Side-chain variation in a minibinder against a bacterial mannitol repressor

The site on the bacterial mannitol repressor posed a problem of mixed chemistry. Its helices and loops presented aromatic and aliphatic side chains beside small alanine and glycine residues, together with serine hydroxyls and charges of both signs. A binder had to cover the nonpolar surface while leaving the polar groups either solvated or suitably paired.

Target sequence: MKHRIPPLVESVEGGGVTWKRLDNIDYELLGYFLSCHLILEHYVDHFLQGYSDRPFSWGKAKLTFGQKLSLLSGEQFPEPWNPVPSLKHLNKLRNKFAHNISATLSMDDLLPLREFLRKVSKDEGGVPNGEREVLEAYTSLAGAFFAGAISRSARGAEAK

Starting minibinder, 81 residues: MTKIEAIWFALDFLEAYAKALDYGEQKKIILDEIQRIKAEYDGTQTSEELYNKAIRRLKKLKIKNFDLFEDFLESLLKQAN

Co-folded model of the target and the binder:
Amino acid sequence: MKHRIPPLVESVEGGGVTWKRLDNIDYELLGYFLSCHLILEHYVDHFLQGYSDRPFSWGKAKLTFGQKLSLLSGEQFPEPWNPVPSLKHLNKLRNKFAHNISATLSMDDLLPLREFLRKVSKDEGGVPNGEREVLEAYTSLAGAFFAGAISRSARGAEAK
Amino acid sequence: MTKIEAIWFALDFLEAYAKALDYGEQKKIILDEIQRIKAEYDGTQTSEELYNKAIRRLKKLKIKNFDLFEDFLESLLKQAN
Repeated sequence: MKHRIPPLVESVEGGGVTWKRLDNIDYELLGYFLSCHLILEHYVDHFLQGYSDRPFSWGKAKLTFGQKLSLLSGEQFPEPWNPVPSLKHLNKLRNKFAHNISATLSMDDLLPLREFLRKVSKDEGGVPNGEREVLEAYTSLAGAFFAGAISRSARGAEAK
Repeated sequence: MTKIEAIWFALDFLEAYAKALDYGEQKKIILDEIQRIKAEYDGTQTSEELYNKAIRRLKKLKIKNFDLFEDFLESLLKQAN
């Protein structure tokens, strides 16, 4: 028998407390989502470290993910491969789950990620029909994009 | 971005994508071929020669979802000088 999340207070009436359990949370999907978010933030962090025009100590600046994405908004990434709009949506989703004890992740929540996948695949077969599969495909492709961009920036810096 | 730089970006993209996927033995084959293509470049090849070499050799490997690499490279080349 798995451990259950402790109940929360539902109501307080007439000197009594009514308790509620949040039993139908898909913790595996939520954990997977948060891991994908951390992986993509890690890539963005490394890309920003190569941002040579700013004398920043990125470890000491303690920027939020949203602030990091704002720094990327001036980049001219190749279309349709620009992941910044979909990353901003991912950040909104993560904030949603940080403030909503009952929030669940749905395919509708992932629409901007699904649109990114549709655009880059040029056919409907490139967009998975499950939440975990969408997250996996998105994170793999957006991660690969940033890995290439990081490598390109490193080569440019060495050439000068 | 030059066309040569676009091709290298796409090769780096494919390298990272192959590392992210659990391809087992095929992963090593893909990575080795990418490294050979990079090592053979001596600066005298035109972008067309490098493109044709890379596409021909990597396509023979029957890489799952190779269309994604081709599409990414095409998008980069549209922006290249």

All structures and effects on binding were computed estimates, presumably reasonable but never measured. Each design was made from, and compared with, the best one so far, called the working design.

(1) The first design carried phenylalanine in place of Leu68, a residue of binder helix 4 that lay against target Val120, Ser121 and Leu141. Predicted binding strength for this variant was far lower than for the starting design. No reliable binding pose emerged, perhaps because the space suited a branched side chain better than a larger, rigid ring. Leu68 was retained.

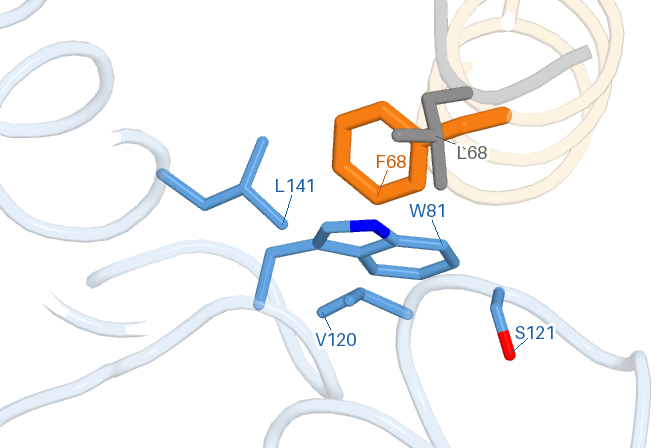
Phenylalanine in place of Leu68, with the old side chain gray, the new one orange, and target Trp81, Val120, Ser121 and Leu141 blue. Each close-up shows one of several predicted models, with close polar atoms joined by dashes; the text follows the consensus of the predictions, so the two can differ.

(2) Asparagine was introduced in place of Phe9, which extended from binder helix 1 across target Phe145, Gly148, Ala149 and Arg152. Predicted affinity went down sharply, and the mutation was dropped. The binder could not be placed with confidence. A short polar amide was probably a poor substitute for a ring covering this largely nonpolar patch.

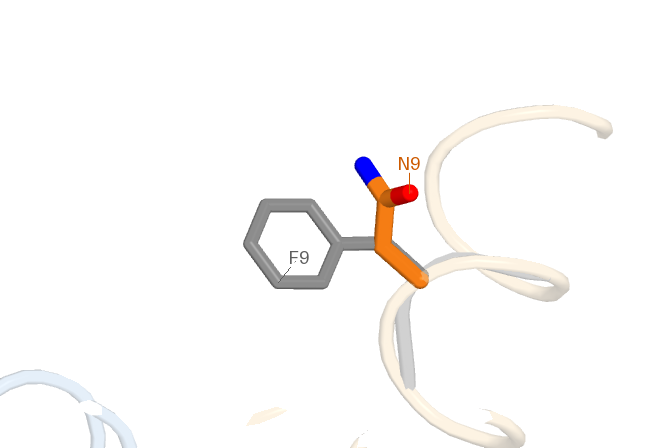
Asparagine in place of Phe9, with the old binder overlaid on the new pose and no target residue near enough to draw.

(3) This design had arginine in place of Leu21, a binder loop residue with no persistent target contact. When assessed, it was predicted to outperform the working design by a wide margin, and it took over that role. Arg21 rested against target Ala137 and Ser140, while hydrogen bonds appeared from binder Asp12 to target Ser151 and from binder Ser75 to target Trp81. The longer side chain plausibly extended the interface and helped the rest of it settle.

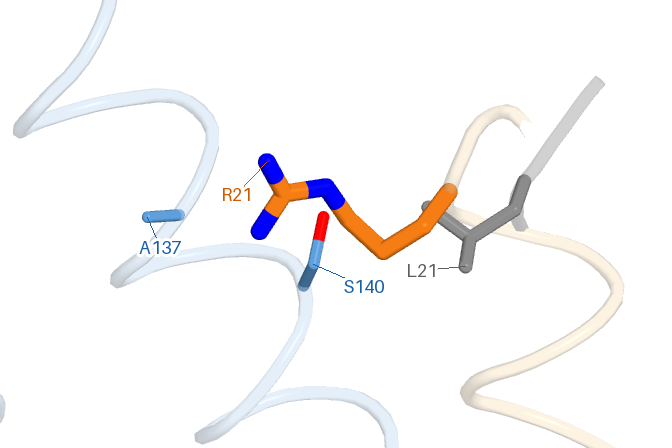
Arginine in place of Leu21, beside target Ala137 and Ser140.

(4) Serine was put in place of Ala20, where binder helix 1 met target Ser140. For the binder carrying this mutation, the modelled association was on par with the working design. Ser20 kept the contact and added a hydrogen bond to Ser140, which may only have repaid the cost of taking the hydroxyls away from water. The working design was unchanged.

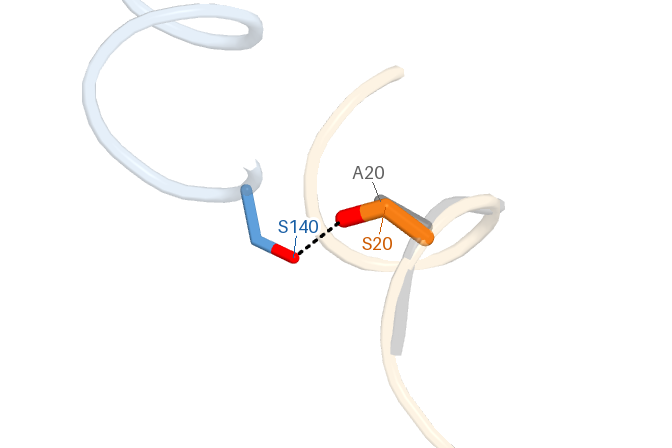
Serine in place of Ala20, beside target Ser140.

(5) Phenylalanine in place of Trp8 was combined with glutamine in place of Arg21. Trp8, on binder helix 1, had touched target Arg155, and Arg21 had reached target Ala137 and Ser140. With both applied, binding was predicted to be reduced, and neither was kept. Phe8 still met Arg155, but Gln21 only grazed Ser140. The binder also lost the Asp12 hydrogen bond to target Ser151 and the contacts of Ala20 and Leu68 with target Ser140 and Trp81, respectively, while its Lys38 approached the similarly charged Arg155. These shifts suggested that shortening residue 21 loosened the fit, although the mutations were not separated.

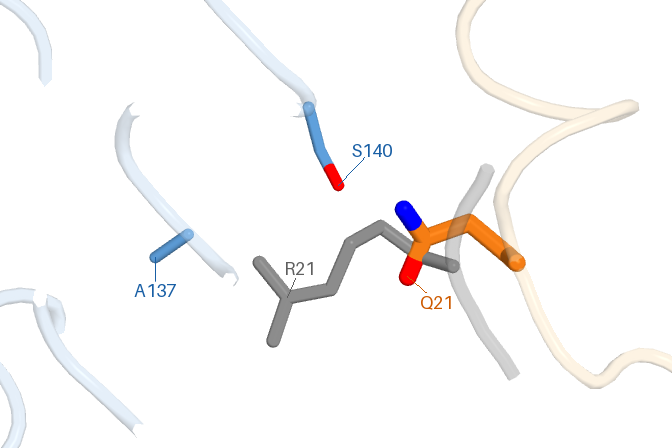
Glutamine in place of Arg21, with target Ala137 and Ser140.

(6) Leucine in place of Asp12 was paired with threonine in place of Gln79. On binder helix 1, Asp12 had formed a hydrogen bond with target Ser151 and a salt bridge with target Arg155. On helix 4, Gln79 had lain against target Pro78 and hydrogen-bonded to the backbone of target Gln76. Computed binding strength was much lower than for the working design, and the pair was discarded. There was no dependable pose to interpret; lost polar contacts at either position could have been responsible.

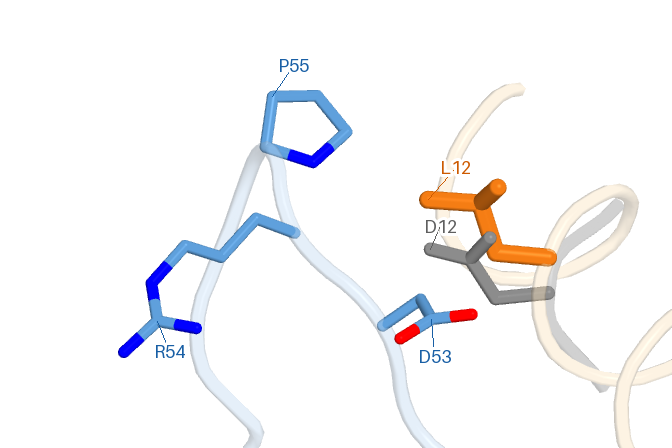
Leucine in place of Asp12, with the old binder overlaid on the new pose near target Asp53, Arg54 and Pro55.

(7) The next design carried alanine in place of Met1 and asparagine in place of Phe13. The binder's terminal Met1 had touched target Arg152, while Phe13 on helix 1 sat among target Trp81, Leu141, Ala144 and Phe145. Predicted affinity fell steeply, and both mutations were dropped. The arrangement of the complex became uncertain. Placing an amide in a hydrophobic cluster was the likelier cause, but neither mutation was tested alone.

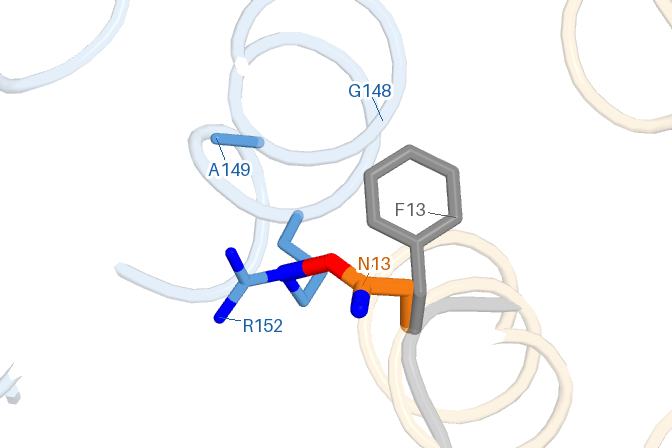
Asparagine in place of Phe13, with the old binder overlaid on the new pose near target Gly148, Ala149 and Arg152.

(8) Phenylalanine in place of Trp8 was tried with methionine in place of Gln79, altering the binder's contacts with target Arg155 and with target Gln76 and Pro78, respectively. On assessment, the binder was predicted to perform like the working design, which was retained. Phe8 preserved the Arg155 contact, and Met79 exchanged the backbone hydrogen bond for packing along target Gln76, Phe77 and Pro78. The smaller ring appeared adequate, which further implicated the loss of Arg21 in design 5.

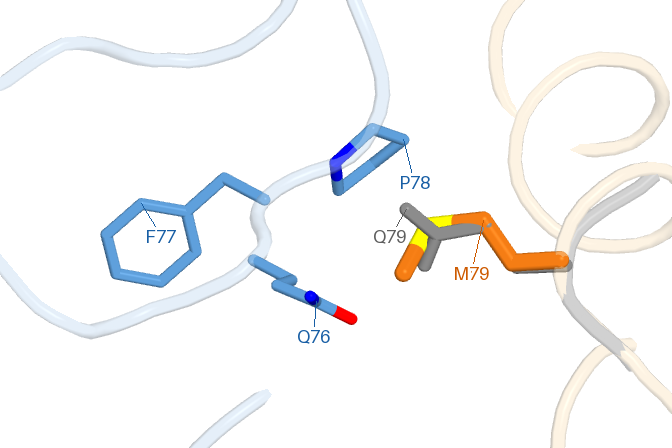
Methionine in place of Gln79 in the double mutant, beside target Gln76, Phe77 and Pro78.

(9) Threonine in place of Phe9 accompanied leucine in place of Gln79. The ring had covered target Phe145, Gly148, Ala149 and Arg152, and the glutamine had engaged target Gln76 and Pro78. For the binder carrying both, the predicted association was strongly disfavored relative to the working design, so neither was adopted. No convincing pose was found. Design 2 made the missing ring a plausible explanation, though a contribution from Leu79 could not be excluded.

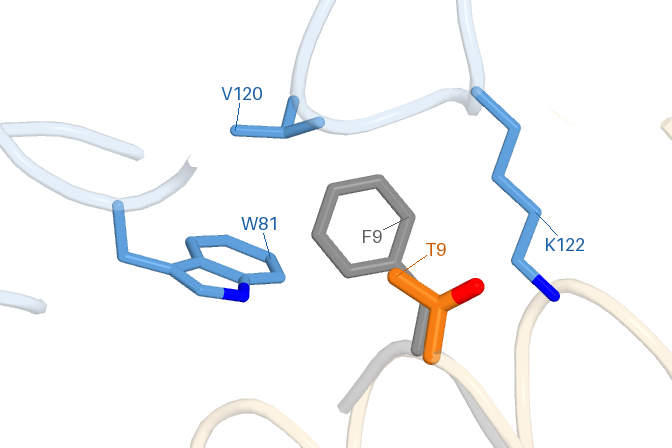
Threonine in place of Phe9, with the old binder overlaid on the new pose near target Trp81, Val120 and Lys122.

(10) Binder helix 1 received tyrosine in place of Trp8, which had contacted target Arg155, and valine in place of Ala16, which had faced target Ala144. With these mutations applied, binding was expected to be greatly reduced, and they were set aside. The binder had no well-defined position on the target. Since position 8 had tolerated another aromatic ring, crowding of the close alanine-to-alanine contact by a branched valine was a reasonable but unproven explanation.

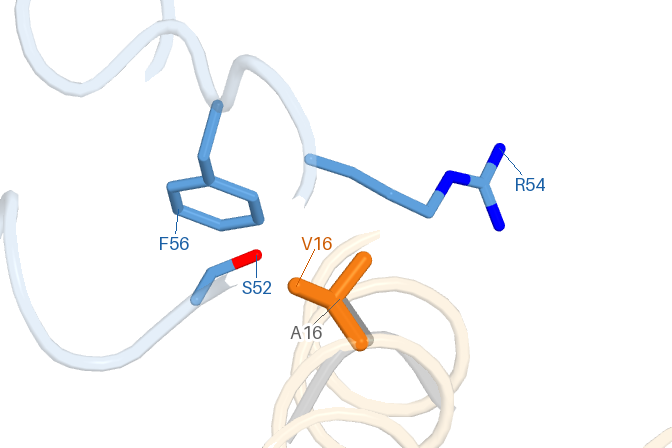
Valine in place of Ala16, with the old binder overlaid on the new pose near target Ser52, Arg54 and Phe56.

(11) Methionine in place of Gln79, the binder's partner for target Gln76 and Pro78, was next examined alone. Modelled binding strength seemed level with the working design, and glutamine stayed. Met79 again lay along target Gln76, Phe77 and Pro78 without the hydrogen bond, suggesting that this bond was dispensable or that broader packing compensated for it.

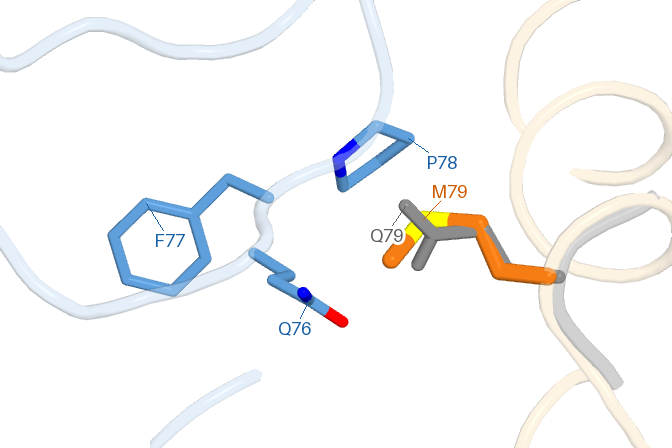
Methionine in place of Gln79 as a single mutation, beside target Gln76, Phe77 and Pro78.

(12) Binder helix 4 received tyrosine in place of Phe72 and isoleucine in place of Gln79. Phe72 had rested against target Trp81 and Phe145, and Gln79 had met the target loop at Gln76 and Pro78. Predicted affinity dropped markedly, and the pair was rejected. No trustworthy pose remained. Burial of a hydroxyl between aromatic residues might have been costly, as might a branched side chain against the loop; the two effects were not distinguished.

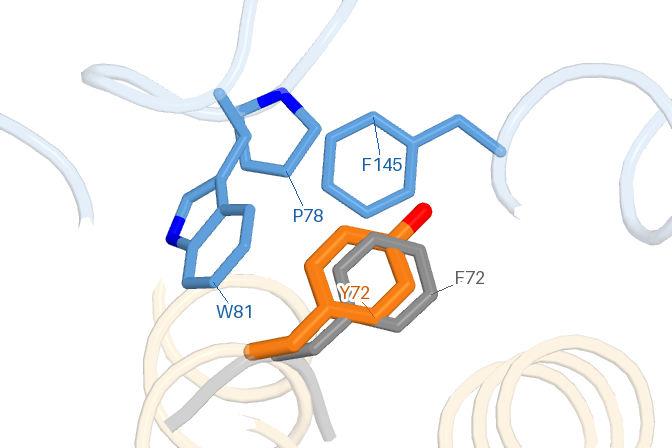
Tyrosine in place of Phe72, with target Pro78, Trp81 and Phe145.

(13) Serine in place of Ala20, next to target Ser140, was combined with leucine in place of Phe72, next to target Trp81 and Phe145. When assessed, this binder was predicted to far outperform the working design and replaced it, with Arg21 carried along. Ser20 hydrogen-bonded to Ser140, and Leu72 kept both aromatic partners. Binder Ser75 gained contact with target Pro78 but lost its hydrogen bond to Trp81, and binder Asp12 lost its salt bridge to target Arg155. Because Ser20 alone had been neutral, the gain probably arose from Leu72, by itself or jointly with the serine. Leucine may have fitted more comfortably, although the contacts did not explain so large a change.

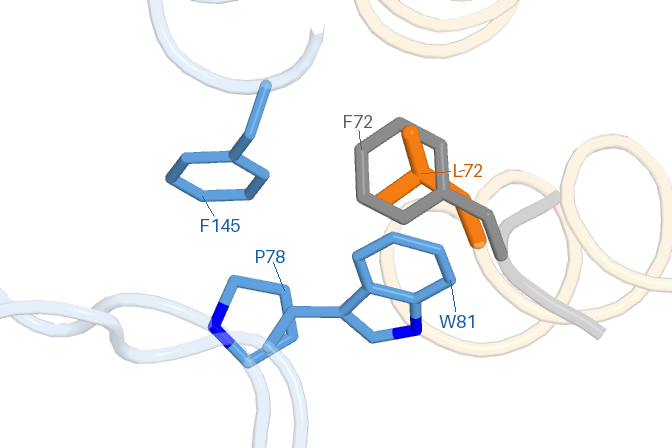
Leucine in place of Phe72, with target Pro78, Trp81 and Phe145.

(14) Methionine in place of Tyr17 was paired with histidine in place of Ser75. Tyr17 on binder helix 1 had covered target Ser140, Leu141 and Ala144, while Ser75 on helix 4 had touched target Pro78. For the binder carrying this pair, the computed association was heavily disfavored, and the working design stood. The pose was too uncertain to show whether loss of the ring, added bulk near the proline or both had mattered.

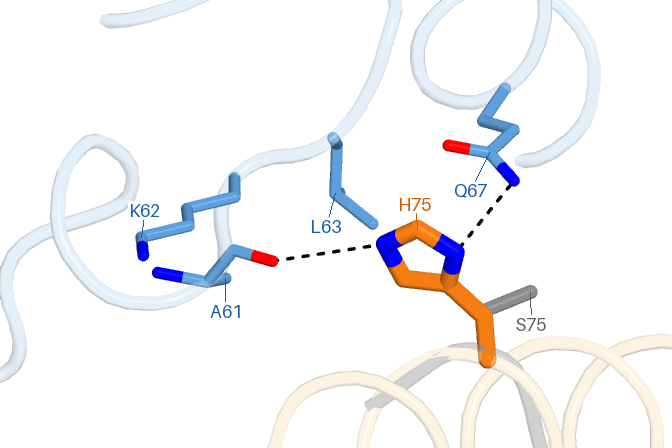
Histidine in place of Ser75, with the old binder overlaid on the new pose near target Ala61, Lys62, Leu63 and Gln67.

(15) Lysine was introduced in place of Gln79, which still contacted target Pro78 and the backbone of target Gln76. With this mutation applied, predicted binding was maintained, and the working design was left as it was. Lys79 reproduced both interactions, presumably because it too offered a long chain ending in a hydrogen-bond donor. Binder Asp71 ceased to pack against target Lys122, at no evident net cost.

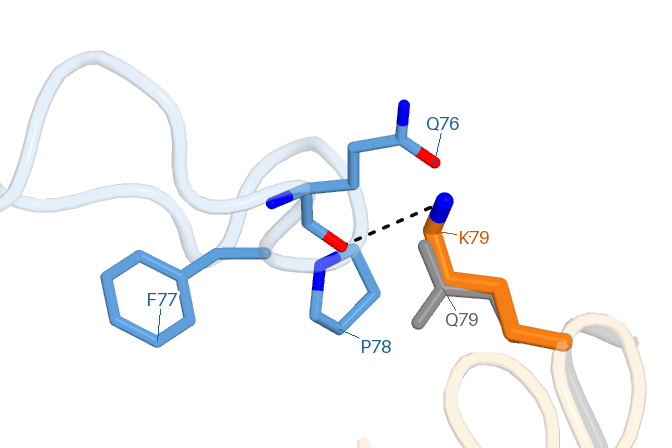
Lysine in place of Gln79, beside target Gln76, Phe77 and Pro78.

(16) Glutamine was put in place of Phe9, which in the working design covered target Phe145, Gly148 and Ala149. Predicted binding strength was lower than for the working design, and phenylalanine was kept. Gln9 touched Gly148, Ala149 and target Arg152 but not Phe145. Binder Leu68 lost contact with target Trp81, and binder Ser75 traded target Pro78 for a hydrogen bond to the backbone of target Glu79. As in the other variants at position 9, a polar side chain apparently could not replace the ring's nonpolar coverage.

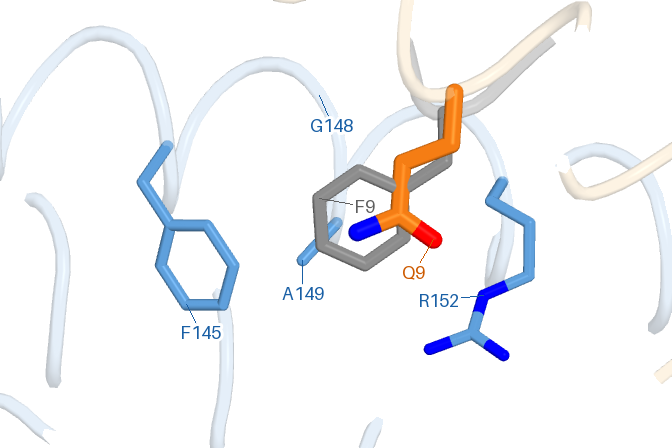
Glutamine in place of Phe9, with target Phe145, Gly148, Ala149 and Arg152.

The best design overall was design 13, which was predicted to bind far better than the start. It carried serine in place of Ala20, arginine in place of Leu21 and leucine in place of Phe72.

Final sequence: MTKIEAIWFALDFLEAYAKSRDYGEQKKIILDEIQRIKAEYDGTQTSEELYNKAIRRLKKLKIKNFDLFEDLLESLLKQAN

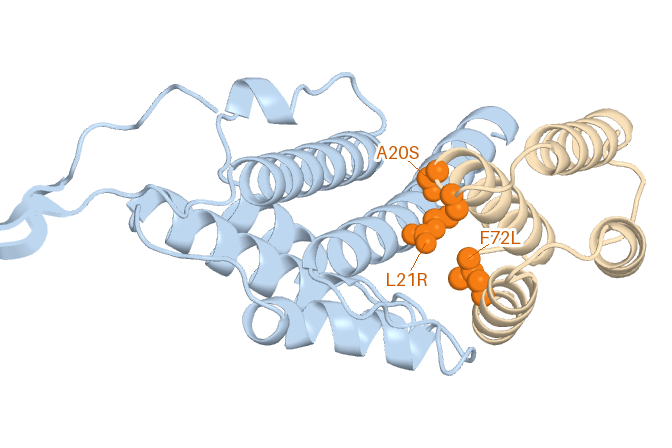
The whole final complex, with the target pale blue, the binder pale orange and the side chains that differ from the start as orange spheres.

The predictions favored a closely fitted hydrophobic core built from two binder helices. Helix 1 supplied aromatic Phe9, Phe13 and Tyr17 and the small Ala16, together covering target Trp81 and the helical face from Ser140 to Ala149. Helix 4 fared best with leucine at both 68 and 72, against target Trp81, Val120, Leu141 and Phe145. Around this core, the favored binder had a long arginine at 21 reaching target Ala137 and Ser140, an aspartate at 12 hydrogen-bonded to target Ser151, and a small serine at 75. Binder position 8 accepted tryptophan or phenylalanine, position 20 alanine or serine, and position 79 the long, flexible glutamine, methionine or lysine.

The predictions argued most directly against polar residues at binder position 9 and phenylalanine at 68. On the evidence of paired mutations only, they also discouraged leucine at 12, asparagine at 13, methionine at 17, glutamine at 21, added bulk at 16, 72 or 75, and threonine, leucine or isoleucine at 79.